The target is an ASCH domain-containing protein from Eubacteriales.

Target sequence: MKAITIRQPWASLIVSLDQNGRPLKSVETRSWKTGYRGPLAIHAGKFRPDMFFMGMNGKKMDIFAEAGLHGDNDILNLPYGAVIGKVTLVDCLPLEELAGYALDTPRERAFGNWSPGRYGWILSNPILFEKPIPARGKQGIWDWAPEEM

Starting minibinder sequence: DEEEELEEKFKNFIEAFLSDIEDDPTNLDEFLDEIIDLVDFFKNFATYMDENMGSKTLPFEFDFGDKYDVRIEVSYDEDGNATAKIEIKEK

In silico complex, binder last:
């Protein structure tokens, strides 16, 4: 299965649903595009951001709190260094093509960097695994094969 | 002394982030994503220091791997919002 390494808390937000059953984060923002479409395993990177909320404005903090992330301790309690779930990569578009349309919401903007010249990776069908599967991360889209040890 | 402790904590945070980046990136666009994240960390730190300590963050320069010199300059616009620019030079 193809996988991508994403730092927390973005990895967990991608595979999680809000109280209405909608994905918390369905647009992954990157400086690079991909032609790949299909199943995509979400690997949570090992970096633990212990100063994640420092300097963040209150309205943005409220959006994270609604997603269940109320402070740095909630961030640090997320899974790291593991494949935590999967999505379907359904499209990859320049962010200017998403601007002003249905996916351009305050929550999606809070959970990404929508600077000009970047791409939105449109994700669907998030599945959070019951248990994280330890794995080393790699750059780009990489081949992940879960093995029993 | 409180300001000094916070600056040391932030320095350790940045060093941990830098140690998480691939030492010899082969894809400039993936390297750019790392730099964008780094700029956001500096902007957030500068905002916190300005609002809570009355301090302005000075320009910060660092080496990234053996290939690049990176300079991040944080400034404030007329509304007091932190802005950052990045200069990247190949060694």

All structures and effects described here are model predictions, and none has been checked by experiment.

## Mutant 1: E22->V

Binder E22 sat in the loop between helices 1 and 2, resting against target Q139. With valine there, the design ranked worse, so the starting sequence remained the baseline. V22 still met Q139, which leaves the drop unexplained by contacts, although a branched, nonpolar residue may suit this loop poorly.

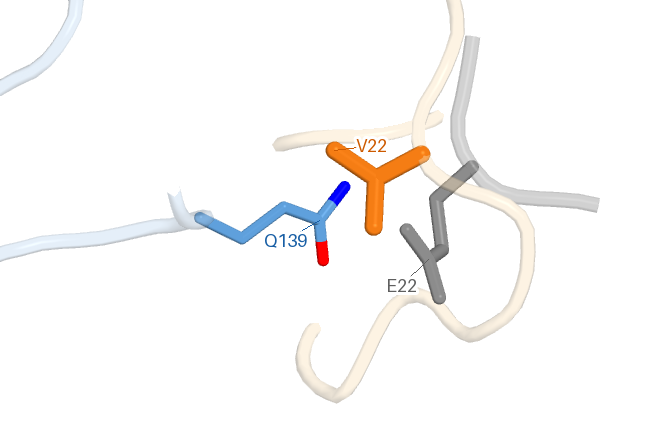
E22->V beside target Q139, with the old side chain in gray, the new one in orange and the target residue in blue. Each close-up shows one of several predicted models, with close polar atoms joined by dashes; a bond that most other predictions lack is treated as absent in the text.

## Mutant 2: D40->E

On binder helix 2, D40 only grazed target N113. Lengthening it to glutamate was predicted to be neutral and was not kept. E40 brushed target K60 instead, apparently trading one marginal contact for another.

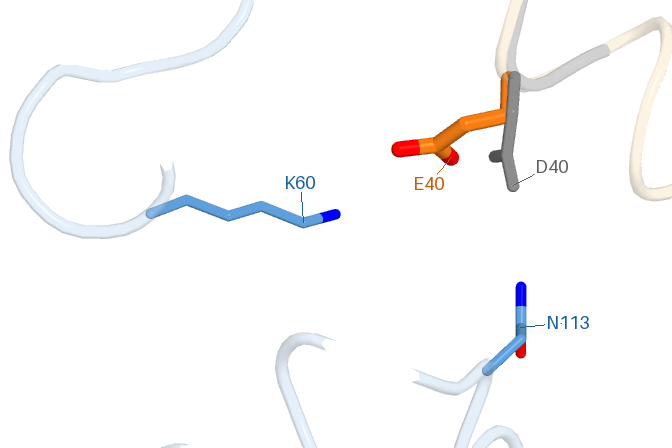
D40->E with target K60 and N113.

## Mutant 3: A16->G

A16, on binder helix 1, made faint contact with target F47. The glycine mutant ranked about the same, and the baseline stayed. G16 was also at the fringe of F47, suggesting that the alanine methyl had contributed little.

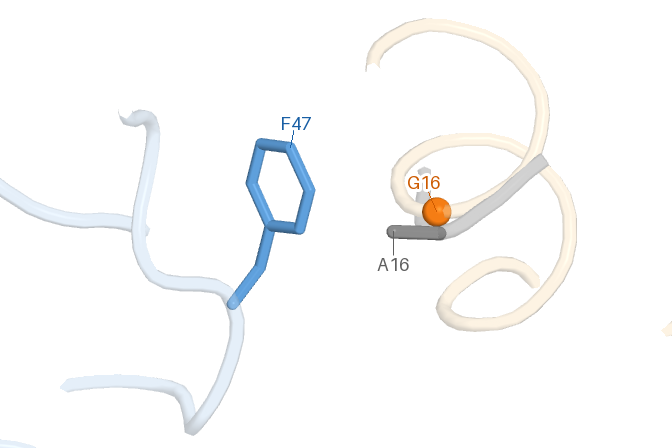
A16->G near target F47.

## Mutant 4: F10->L

The ring of binder F10, on helix 1, lay against target M51. Leucine was predicted to be deleterious and was dropped. L10 hardly reached M51, so the smaller side chain probably left this hydrophobic patch underfilled. Elsewhere, binder D20 gained contact with target K46, while binder D37 lost its salt bridge to target R7.

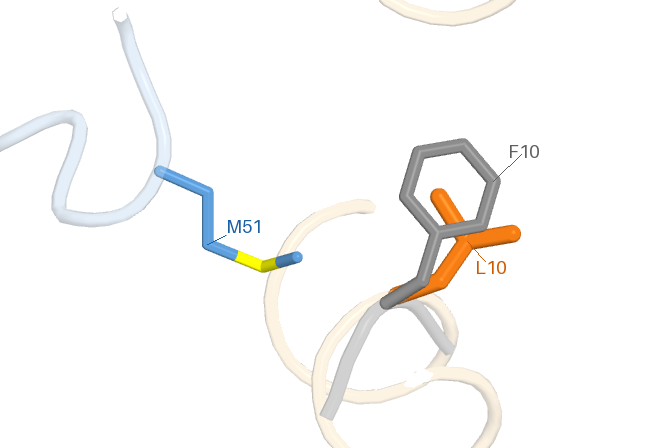
F10->L with target M51.

## Mutant 5: D29->P

Near the start of binder helix 2, D29 leaned on target W32. The predicted effect of proline was positive, and this mutant became the baseline. P29 kept the W32 contact. Its nonpolar ring plausibly suits a tryptophan better than a carboxylate does, and proline is often comfortable in the first turn of a helix.

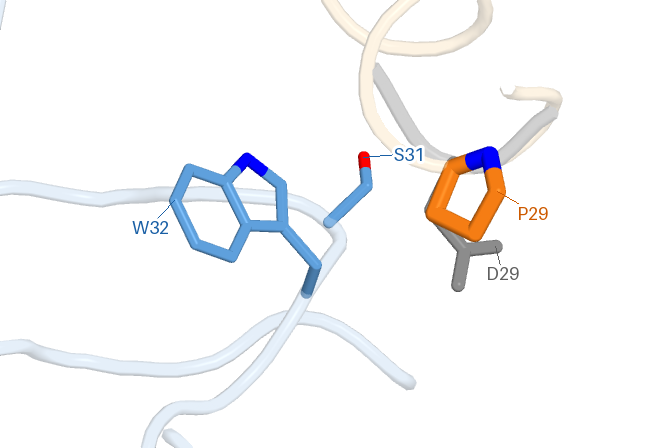
D29->P beside target S31 and W32.

## Mutant 6: K9->R and D23->E

Binder K9, on helix 1, contacted target M51, while loop residue D23 had no consistent target partner. The pair ranked better and joined P29 in the baseline. R9 stayed against M51, E23 remained unengaged, and binder E30 lost contact with target Q139. These contacts do not explain the gain, and neither mutation can be credited separately.

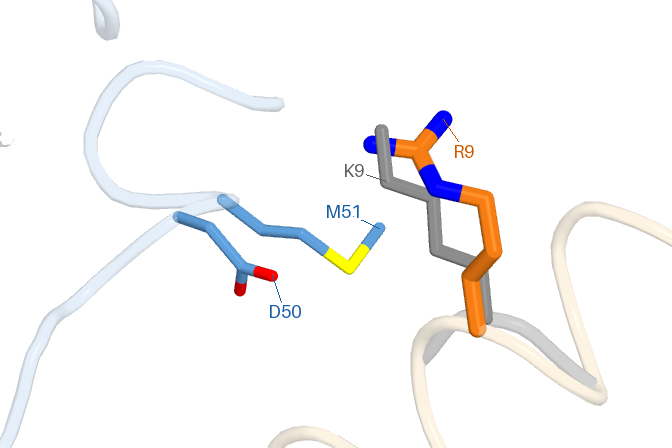
K9->R with target D50 and M51.

## Mutant 7: I21->V and E34->D

Both binder residues were near target R7: I21 skimmed it from the loop, and E34 formed a salt bridge from helix 2. Shortening the two was expected to hurt, so neither change was kept. V21 and D34 preserved those contacts, and binder E30 regained target Q139. The shorter acid may make a less favorable bridge, but the valine could also be responsible.

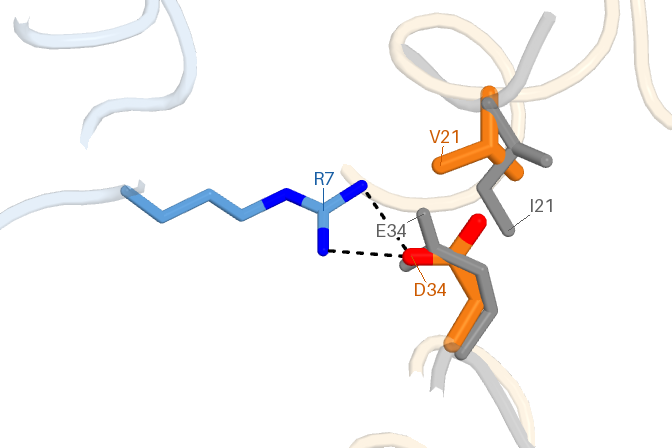
E34->D and I21->V around target R7.

## Mutant 8: E34->D and D37->E

E34 and D37, a turn apart on binder helix 2, each formed a salt bridge with target R7. Exchanging their side chains ranked worse than the baseline. Both bridges survived, and binder E30 again met target Q139. Since the charge was unchanged, the reach of each acid probably matters.

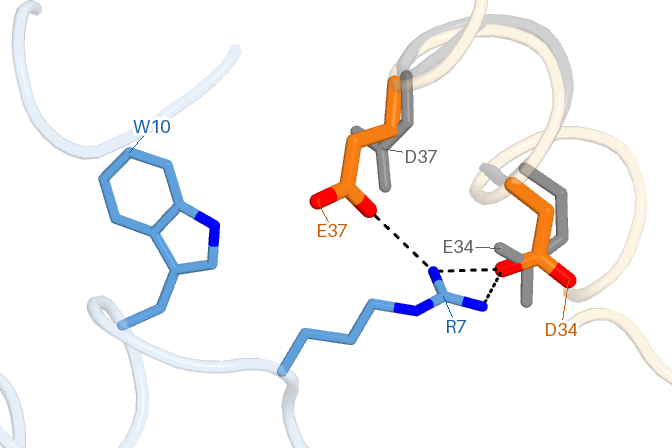
D37->E and E34->D with target R7 and W10.

## Mutant 9: L28->E and E34->D

On binder helix 2, L28 had no lasting target contact, whereas E34 paired with target R7. The predicted effect was negative, and the baseline held.

E28 found no partner and D34 kept the bridge. Binder F13 gained contact with target D50, while binder E30 reached target Q139 and formed a salt bridge with target R30. E34->D is a reasonable suspect, being shared with the previous two mutants, but it was never tested alone.

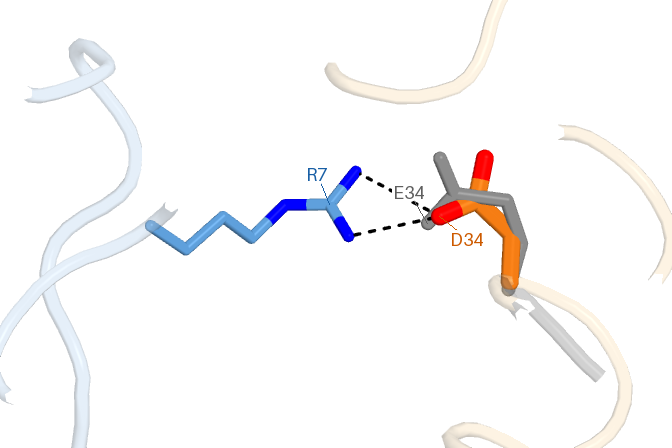
E34->D next to target R7.

## Mutant 10: N27->G

Binder loop residue N27 made only glancing contact with target Q139. The glycine mutant ranked far worse and was discarded.

G27 had no stable target contact, and binder helix 1 changed partners. Its R9, F10 and F13 all lost target M51, while L6 picked up target F52 and F53 and R9 paired with target D50. A more flexible loop may have disturbed how that helix sat on the target.

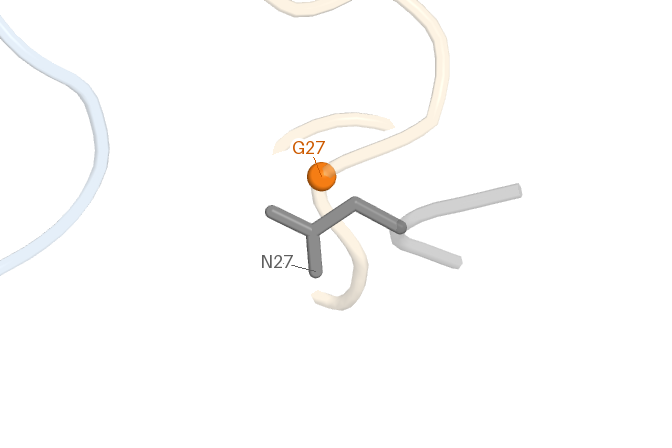
N27->G, with the old binder laid onto the new pose and no target residue close enough to draw.

## Mutant 11: P25->G

P25, in the same binder loop, did not consistently touch the target. Glycine was predicted to be strongly deleterious, so proline stayed.

G25 made a backbone hydrogen bond to target Q139, but binder R9, F10 and F13 again lost target M51. Instead, binder L6 and R9 met target F53, and R9 formed a salt bridge with target D50. Proline restricts the backbone, so it may help by holding the loop in shape.

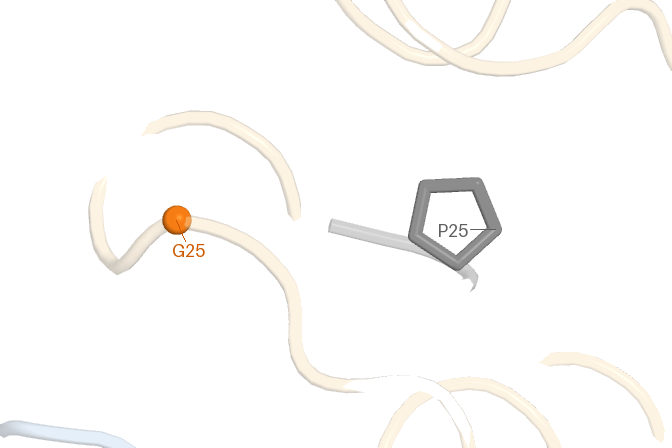
P25->G, with the old binder superimposed on the new pose and no target residue near enough to show.

## Mutant 12: P25->G and D37->E

In the baseline binder, loop residue P25 had no regular partner, and D37 bridged to target R7. The double mutant ranked worse and was set aside. G25 made no steady contact, E37 kept the bridge, and binder F13 gained target D50. The contacts with target M51 survived this time, which might explain a milder drop than with P25->G alone, but it also means that losing them cannot account for every setback involving G25.

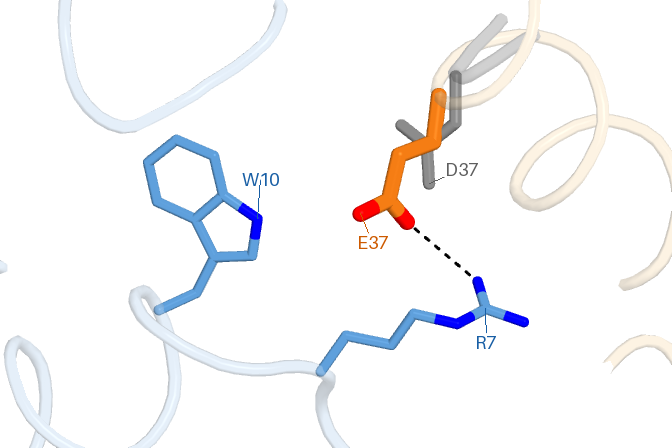
D37->E with target R7 and W10.

## Mutant 13: D24->Q and N27->G

Within the binder loop, D24 lacked a steady target contact and N27 brushed target Q139. Together, the mutations were expected to hurt considerably and were not retained. Q24 grazed Q139, and G27 had no partner. Binder F10, E22 and N44 lost target M51, Q139 and G55, respectively, again suggesting that loop changes can spread across the interface.

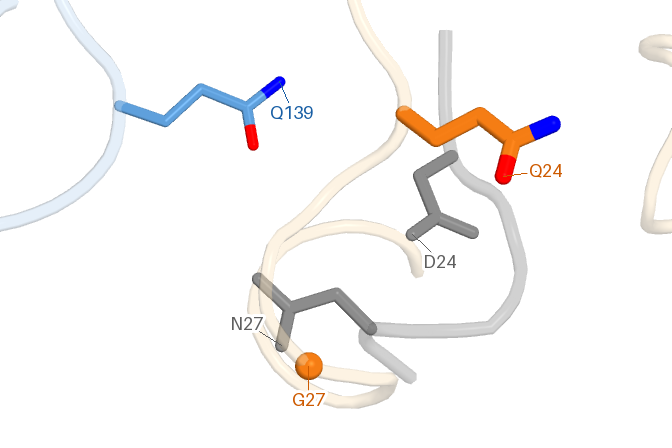
D24->Q and N27->G near target Q139.

## Mutant 14: D37->E

This mutation changed only binder D37, the helix 2 aspartate paired with target R7. The predicted effect was strongly negative, leaving the baseline unchanged.

E37 still formed the salt bridge, and binder E30 regained target Q139, so the contacts reveal no obvious loss. The extra methylene may make the pairing strained or more costly to order. Both double mutants containing E37 suffered less, so any such penalty seems to depend on context.

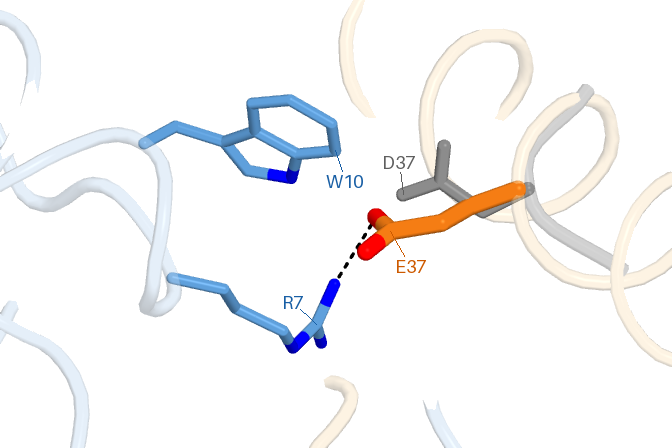
D37->E beside target R7 and W10.

## Mutant 15: D24->Q and P25->G

Neither of these neighbors in the binder loop had a persistent target contact. Replacing both ranked worse, and the baseline stood.

Q24 lightly touched target T5, R7, G137, K138 and Q139. Binder G25 and N27 made backbone hydrogen bonds to Q139, which also gained binder E30 but lost binder E22. Binder E23 formed a salt bridge with target K46. The added contacts may not have repaid the cost of rearranging the loop.

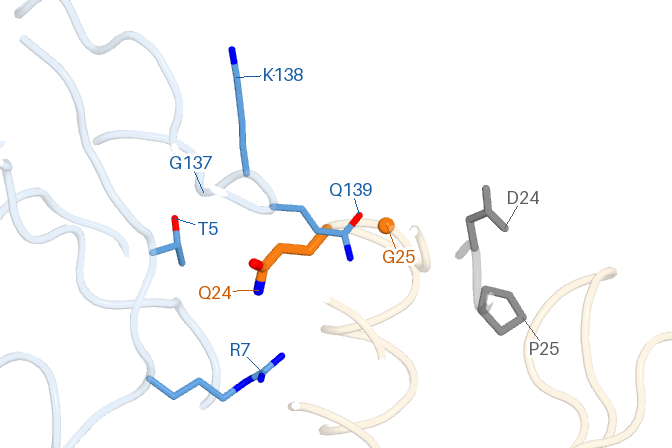
D24->Q and P25->G with target T5, R7, G137, K138 and Q139, the old binder laid onto the new pose.

## Mutant 16: A46->G

A46 sat on binder helix 2 without a regular target partner. The glycine version ranked far worse and was rejected. G46 had no partner either, and no contacts changed elsewhere. The cause may lie within the binder: glycine tends to destabilize helices, and this stretch presents F45 and Y48 to target M54.

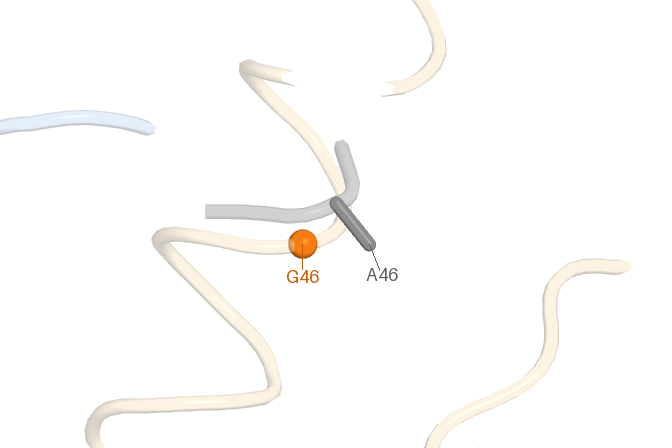
A46->G, with no target residue close enough to draw.

## Mutant 17: D24->Q

Here binder loop residue D24, which had no steady target contact, was changed alone. Glutamine was expected to hurt substantially, so aspartate stayed. Q24 was likewise unengaged, and binder E22 lost target Q139, as in both other mutants with Q24. Aspartate often stabilizes turns by hydrogen bonding to nearby backbone, and it may do so here. The contacts do not settle why this mutation and P25->G cost less together than either did alone.

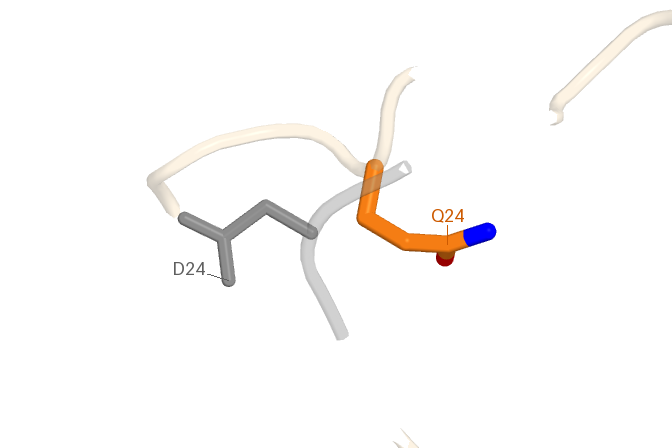
D24->Q, with no target residue near enough to show.

## Mutant 18: P29->G

The proline acquired earlier on binder helix 2 rested against target W32. Glycine was predicted to be deleterious, and P29 was retained. G29 only skimmed target S31 and W32, while binder F13 gained target D50 and binder T26 made a backbone hydrogen bond to target Q139. Proline's advantage over both aspartate and glycine fits a preference for a rigid, nonpolar residue.

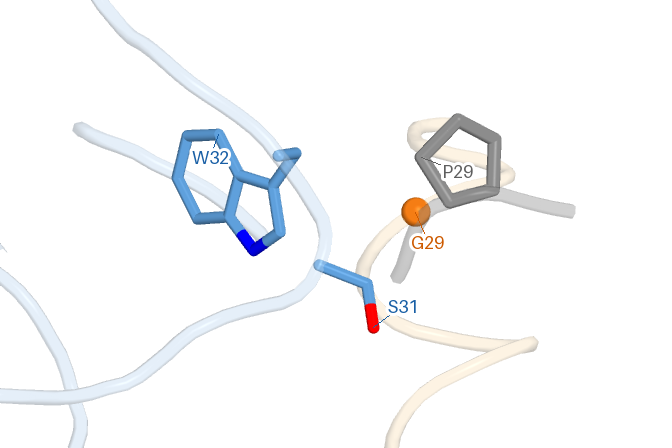
P29->G with target S31 and W32.

## Mutant 19: F10->L and A16->Y

On binder helix 1, F10 lay against target M51 and A16 just reached target F47. The combination ranked far worse and was not adopted.

The pose shifted. L10 met target F53, while Y16 contacted target F47 and R48 and hydrogen bonded to the R48 backbone. Binder R9 and F13 left M51 for target D50, with R9 also reaching target F52, and binder F45 lost target M54. The bulky tyrosine may have displaced the helix, though F10->L was already unfavorable alone.

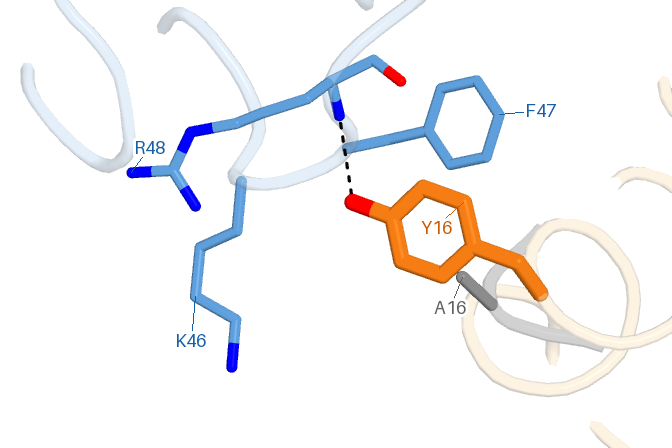
A16->Y with target K46, F47 and R48.

## The final design and what the predictions favor

The best design was mutant 6, carrying K9->R, D23->E and D29->P. It ranked far better than the start, and its interface was predicted with confidence.

Final sequence: DEEEELEERFKNFIEAFLSDIEEDPTNLPEFLDEIIDLVDFFKNFATYMDENMGSKTLPFEFDFGDKYDVRIEVSYDEDGNATAKIEIKEK

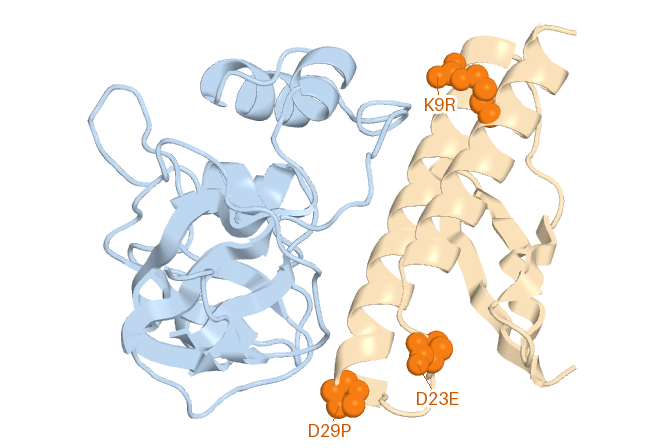
The final complex, with the target in pale blue, the binder in pale orange and side chains that differ from the start as orange spheres.

The predictions favor large hydrophobic side chains over target F47, P49, M51 and M54. Binder L6, F10, F13, F17, F45 and Y48 supplied that cover, with R9 also lying against M51. Of those hydrophobic positions only 10 was varied, and it preferred phenylalanine to leucine.

Around target R7, the favored arrangement is a cluster of binder acids: D20, E34 and D37. Length appears to matter, most clearly for aspartate at 37 and tentatively for glutamate at 34. Target W32 was best served by proline at binder position 29, alongside E30. Binder D33, never varied, hydrogen bonded to target S31 and W32 and formed a salt bridge with target R118.

The predictions also favor keeping binder E22 against target Q139, and retaining binder D24, P25, N27 and A46, which probably support the binder's own shape. They argue against glycine at 25, 27, 29 or 46, and against treating aspartate and glutamate as interchangeable around target R7, even when the salt bridge survives.